Client: The target is glutathione S-transferase, possibly just one domain of it: MTDLFAYKILTKDQYDQLKADGAFKGAPVDLADGYIHMSTREQAAETAARHFAGQDHLVMLMVDLAPFGDALKWEESRGGALFPHLYGELPLSAVAGKVILRLDEQGRHLFPAGF

The starting binder is this nanobody: QLQLVESGGGLVQAGGSLRLSCTASGSADNMGWFRQGPGKEREFVAVIFFDDGKTYYVDSVKGRFTISRDNAKNTLYLQMNSLKSEDTAVYYCAAFVIPYLQPTKYWGKGTRVTVSS

The predicted pose of the binder on its target:
Amino acid sequence: MTDLFAYKILTKDQYDQLKADGAFKGAPVDLADGYIHMSTREQAAETAARHFAGQDHLVMLMVDLAPFGDALKWEESRGGALFPHLYGELPLSAVAGKVILRLDEQGRHLFPAGF
Amino acid sequence: QLQLVESGGGLVQAGGSLRLSCTASGSADNMGWFRQGPGKEREFVAVIFFDDGKTYYVDSVKGRFTISRDNAKNTLYLQMNSLKSEDTAVYYCAAFVIPYLQPTKYWGKGTRVTVSS
């Protein structure tokens, strides 16, 4: 069974905009590519390391994929693995939860044990 | 399995108020309300994030509805004021249990709200 949830890492400003608008239209890379990039649980730490290195107080959203239907596509990206891509806006109503990602002493983002 | 039981629905005149309750059988990490009107898809109404207490509402209910909780009783509330006929719907409680940031979603069976003109 494929994951029913995906993970989207935002800067604090992007999260504030999501709250203000009720939906997230995309980070600059999402807008350029034409879809919102998300990660599986297994991909999230690498996403943080590759694309958010050194950035503290990030907001990781847990996104319920159930409402998206055909707008959600699993497509190859870095390393040939499949990543969840959302062709459309990400509504706040799909956000199951959030966590603040802080940096450890080595500059890596802290994820809870067992994640 | 987490069980959610809604109550407090009923028939009310436009302009009136109702308070919905949702009692959870155990702890949840976040809870919210959704509704499904006649012939419509289920839509988001409100959520409260338990980690920081922040709330969010769909625009059509802002200023009229208030989501709150009593953590000691595992109970979520929706205070609905200034009700309109468009608020007529079955209201569903939803909860997320998120161990290690891996959510599971639970739904209640719903409580019916009918707003008469």

Where does it sit?

Consultant: It covers target strand residues including F5, Y7, M62, D64 and A96 to V99, and reaches helical L92 and S93 and the loop from P112 to F115. The binder's L101 and P103 lie against nonpolar surface, while its D51 and D52 pair with target K98 and its K105 with target D64. Numbering runs sequentially along each chain, not by an antibody scheme. All structures and binding outcomes here are computed predictions, not measurements.

Client: Take each binder mutation against the incumbent, the best design so far. What does P103M do?

Consultant: The calculation strongly disfavors it. The proline rests against target F5, M62 and A96, whereas with methionine the binder cannot be placed reliably. Proline's compact ring probably both fits this patch and restrains the loop.

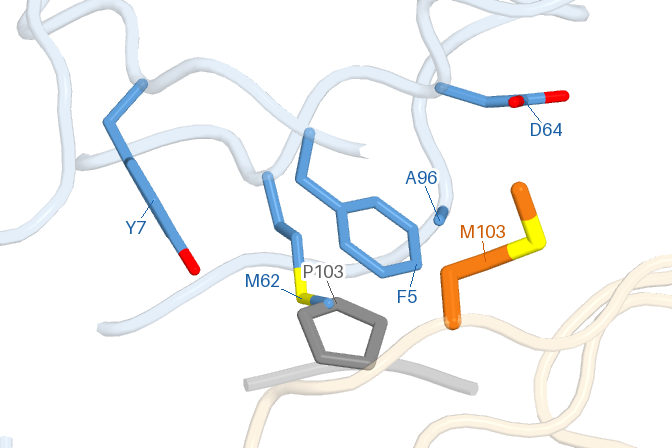
P103M is shown with target F5, Y7, M62, D64 and A96, the old side chain in gray, the new in orange and the target's residues in blue. In every panel, a dashed line is a polar contact in that particular model; some don't hold up in repeat predictions, and the text doesn't count them.

Client: And N30V+K54T?

Consultant: The pair is predicted to be helpful, and this variant becomes the incumbent. Binder position 30 trades a hydrogen bond to the backbone of target A96 for glancing contact with V95, A96 and G97. T54 grazes target K19, where lysine had no stable contact, and binder Q102 gains a hydrogen bond to the backbone of target G114. Removing a positive charge near K19 may help, but neither mutation can be credited alone.

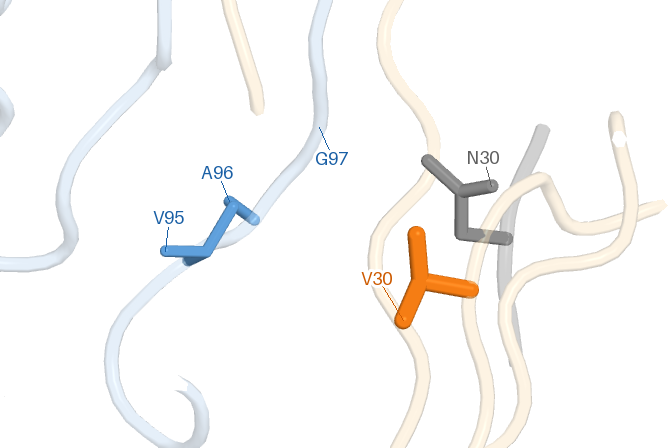
N30V is shown beside target V95, A96 and G97.

Client: How does Y100G fare?

Consultant: It is predicted to be harmful. Tyrosine lies against target A113 and G114, and glycine keeps no lasting contact. Binder Q102 also loses its packing against target R41 and its hydrogen bond to G114, suggesting that glycine loosens this stretch of loop.

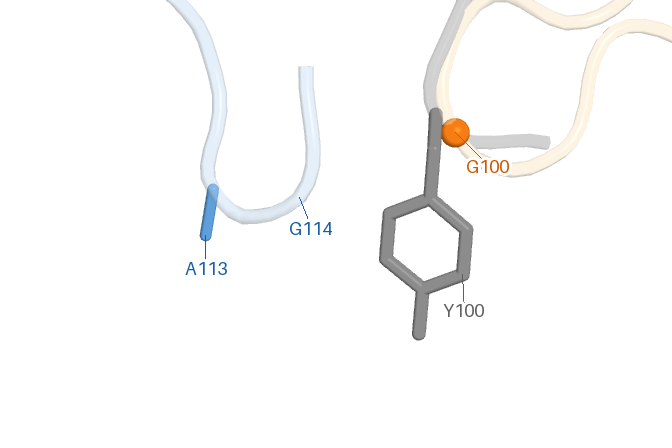
Y100G is shown with target A113 and G114.

Client: What about Y100V+Q102K?

Consultant: This variant is heavily disfavored. In the incumbent, Y100 meets target A113 and G114, and Q102 engages target R41 and G114; the variant has no dependable binding pose. Lysine could be repelled by R41, though the two mutations cannot be separated.

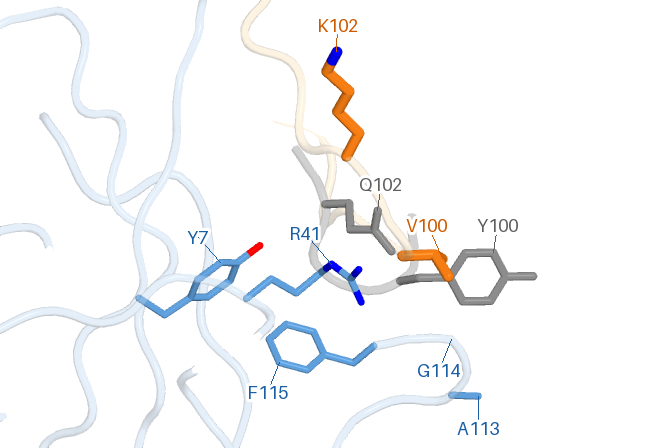
Y100V+Q102K is shown among target Y7, R41, A113, G114 and F115.

Client: What happens with T54S?

Consultant: It is predicted to be very harmful. Threonine only brushes target K19, yet serine leaves the binder's placement uncertain. So light a contact does not explain so large an effect.

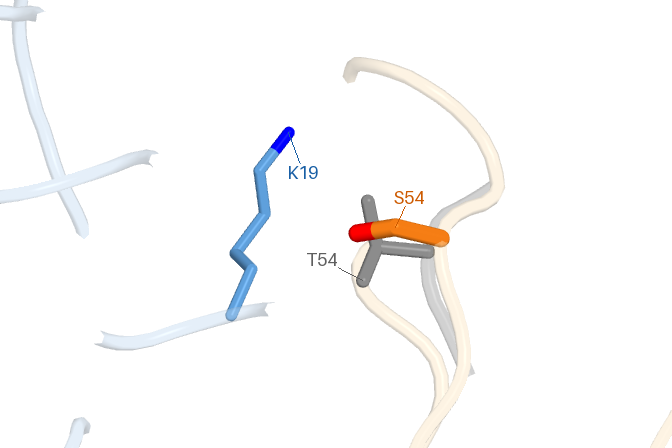
T54S is shown next to target K19.

Client: And Y100N?

Consultant: The calculation favors it, so it joins N30V+K54T in the incumbent. Ring packing against target A113 and G114 gives way to a hydrogen bond with the backbone of A113. Taken with the glycine result, this suggests that the target loop rewards a side chain that engages it, and that a small polar one can suit its backbone better than a ring.

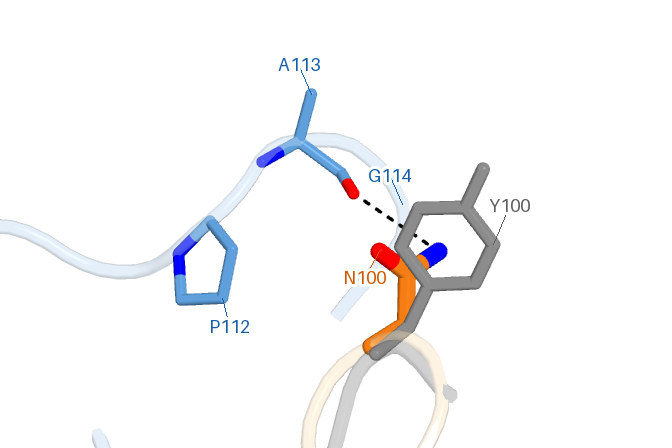
Y100N is shown with target P112, A113 and G114.

Client: How does F96I+L101F compare?

Consultant: It is strongly disfavored. Binder F96 touches target F5, D64 and A96, but isoleucine reaches only A96, and binder P103 loses its contact with that alanine. F101 keeps leucine's backbone hydrogen bond to target Y7 and its packing against M62, V99, P112 and F115. Lost packing at 96 or crowding at 101 could be responsible.

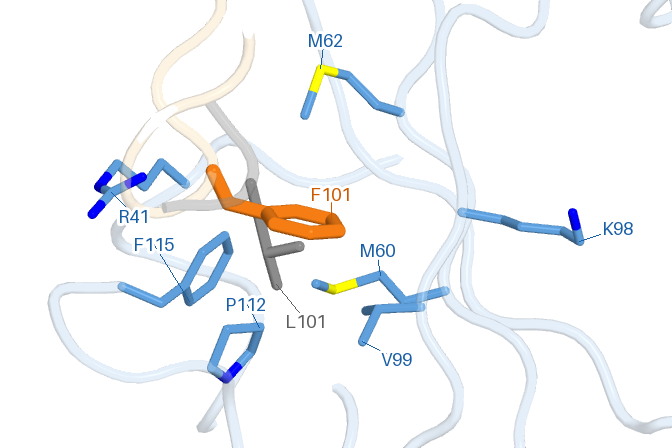
L101F is shown among target residues including M60, M62, V99, P112 and F115.

Client: What does F49W do?

Consultant: It is predicted to do substantial harm. Both rings lie against target L92 and V95, so the contacts offer no explanation. The larger indole may simply fit less comfortably.

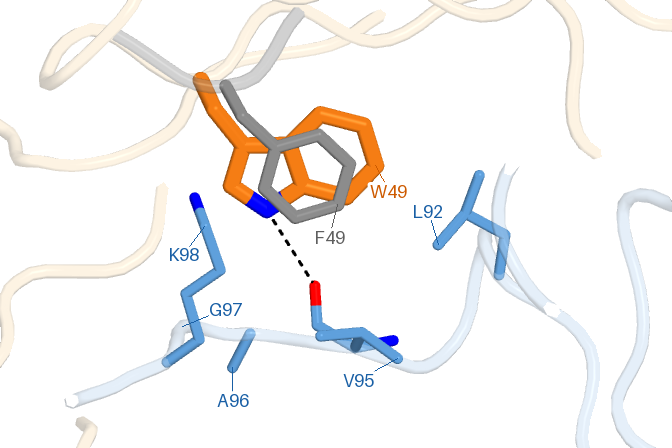
F49W is shown with target L92 and V95 to K98.

Client: And T104E?

Consultant: This mutation is predicted to be helpful and is carried into the incumbent. Neither threonine nor glutamate makes a persistent target contact, so the reason is unclear. An effect on loop shape or longer-range electrostatics is possible.

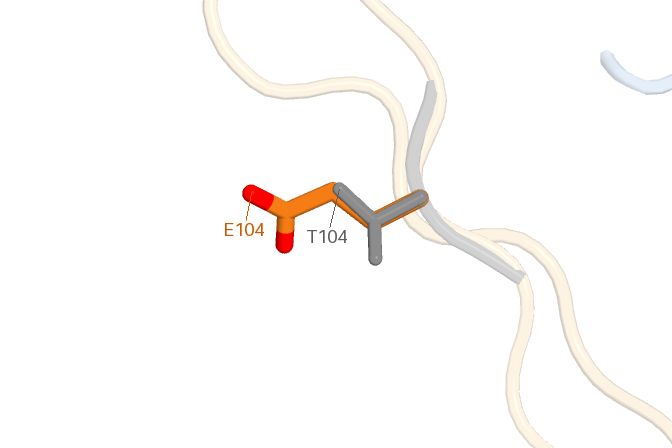
T104E is shown with no target residue near enough to draw.

Client: What about D51E?

Consultant: The calculation disfavors it sharply. Aspartate forms a salt bridge with target K98, and with glutamate no trustworthy pose emerges. Since the charge is unchanged, side-chain length and geometry seem to matter.

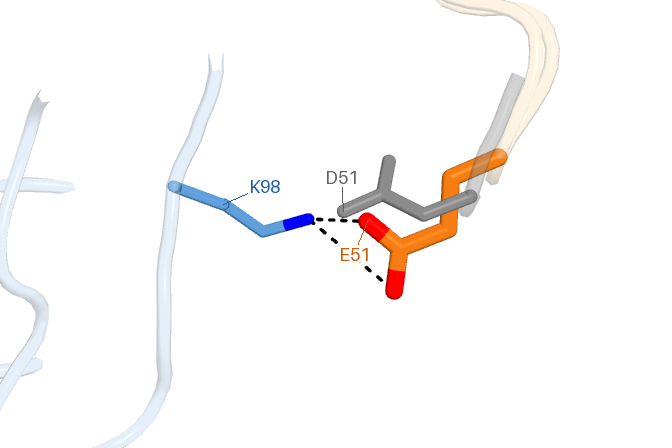
D51E is shown beside target K98.

Client: How does F96V fare?

Consultant: It is predicted to be harmless, with no clear gain, so the incumbent keeps F96. Valine retains target A96 but gives up F5 and D64, and binder P103 loses target A96. Isoleucine showed the same losses, which casts suspicion on L101F in that earlier pair without proving it responsible.

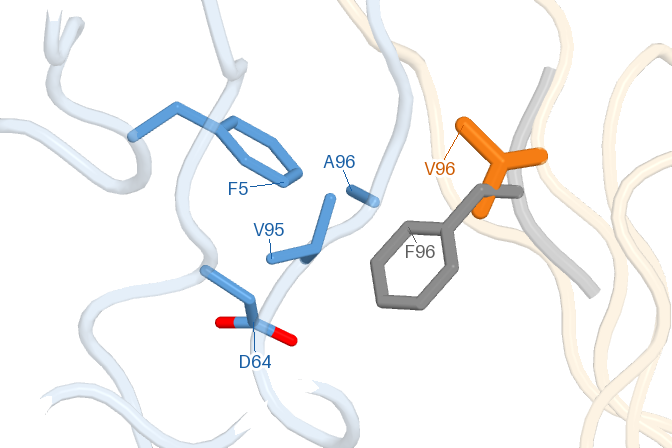
F96V is shown with target F5, D64, V95 and A96.

Client: And L101V?

Consultant: That is predicted to be severely harmful. Leucine nestles among target M62, V99, P112 and F115 while its backbone bonds to Y7; the valine variant has no convincing docked position. A shorter side chain, branched close to the backbone, probably cannot fill this hydrophobic pocket.

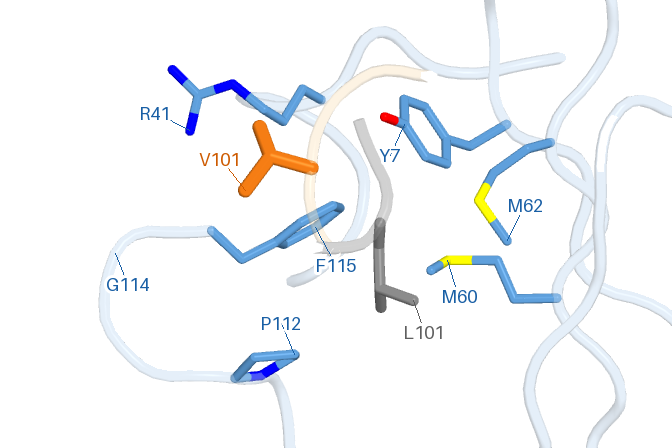
L101V, laid onto the earlier design's pose, is shown among target residues including Y7, M62, P112 and F115.

Client: What happens with F96Y?

Consultant: It is favored by the calculation and enters the incumbent. The ring keeps its contacts with target F5, D64 and A96, and adds a hydrogen bond to D64. That bond is the likely benefit: tyrosine's hydroxyl suits a carboxylate, and the valine result suggests that ring packing alone adds little.

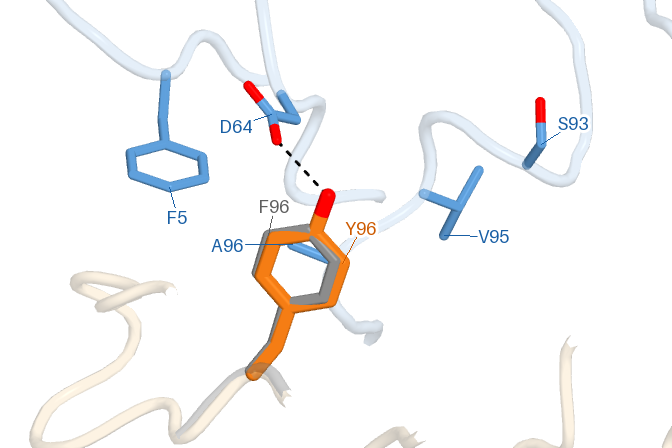
F96Y is shown with target F5, D64, S93, V95 and A96.

Client: How about T54V+Y96Q?

Consultant: Together they are strongly disfavored. The incumbent's T54 rests against target K19, and its Y96 meets target F5, D64 and A96, but the variant cannot be positioned with confidence. Valine removes threonine's hydroxyl and glutamine replaces the ring that presents a hydroxyl to D64; either or both could matter.

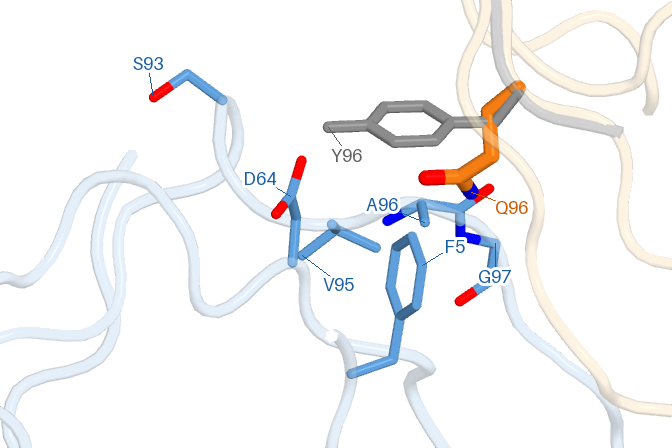
Y96Q, laid onto the earlier design's pose, is shown with target residues including F5, D64 and A96.

Client: And P103Y?

Consultant: It is predicted to be highly harmful. Proline's fit against target F5, M62 and A96 gives way to an unresolved binding arrangement. As with methionine, the likely trouble is extra bulk, lost backbone restraint or both.

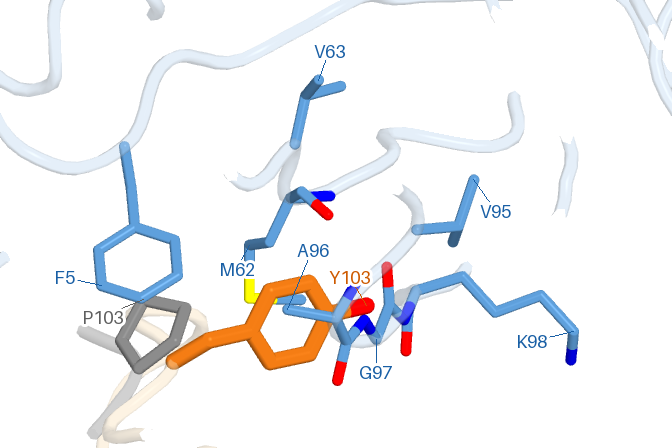
P103Y, laid onto the earlier design's pose, is shown with target residues including F5, M62 and A96.

Client: What does Y56R do?

Consultant: The calculation disfavors it by a wide margin. Tyrosine covers target G22 and L92, while arginine keeps only G22, and binder Q102 loses contact with target R41. A flexible, charged side chain is probably a poor substitute for a ring against leucine.

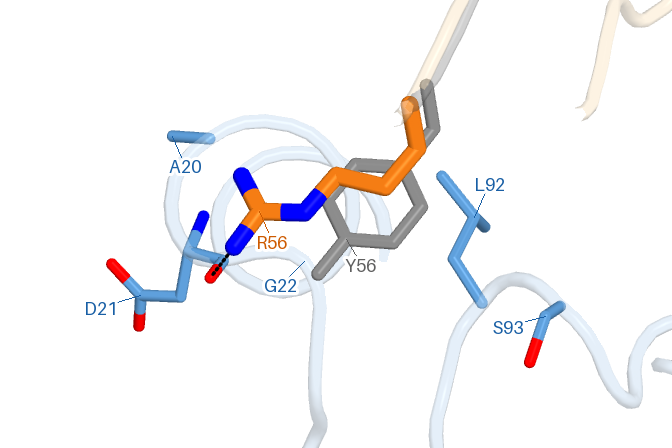
Y56R is shown with target A20, D21, G22, L92 and S93.

Client: Which design comes out best overall?

Consultant: The variant carrying N30V+K54T+F96Y+Y100N+T104E, which has a confidently modelled interface and is predicted to be far better than the start. Its sequence is: QLQLVESGGGLVQAGGSLRLSCTASGSADVMGWFRQGPGKEREFVAVIFFDDGTTYYVDSVKGRFTISRDNAKNTLYLQMNSLKSEDTAVYYCAAYVIPNLQPEKYWGKGTRVTVSS

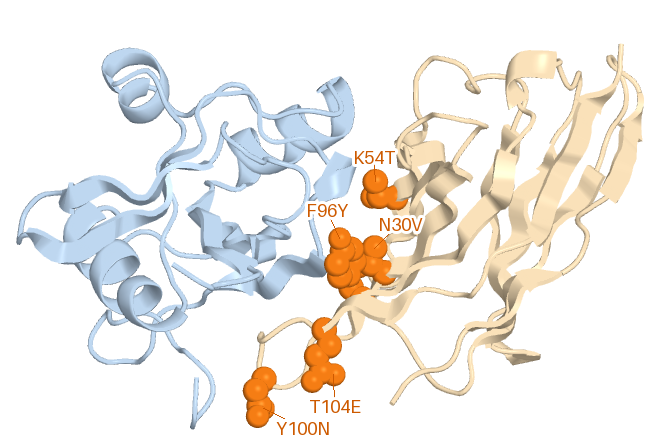
The whole final complex is shown with the target in pale blue, the binder in pale orange and the side chains that differ from the start as orange spheres.

Client: So what does this target want from a binder?

Consultant: The predictions favor a closely fitted nonpolar center: binder L101 in the pocket of target M62, V99, P112 and F115, with its backbone bonded to Y7, and binder P103 against target F5, M62 and A96. Alongside, they favor binder F49 and Y56 around target L92. Binder F44, I98 and K105 also contact the target, but no variant tests them.

Around that center, they favor well-placed polar groups on the binder: D51 for target K98, Y96 for target D64, T54 beside target K19, and N100 near the backbone of target A113, although that hydrogen bond is not among the final model's steady contacts. Binder Q102 stays against target R41, V30 is supported only together with T54, and E104 is favored without an evident partner.

They argue against bulk at binder position 103, a shorter side chain at 101 and possibly a larger one, glycine at 100, tryptophan at 49 and arginine at 56. Even the conservative D51E and T54S are predicted to be very harmful, so similar chemistry is no guarantee of a similar fit.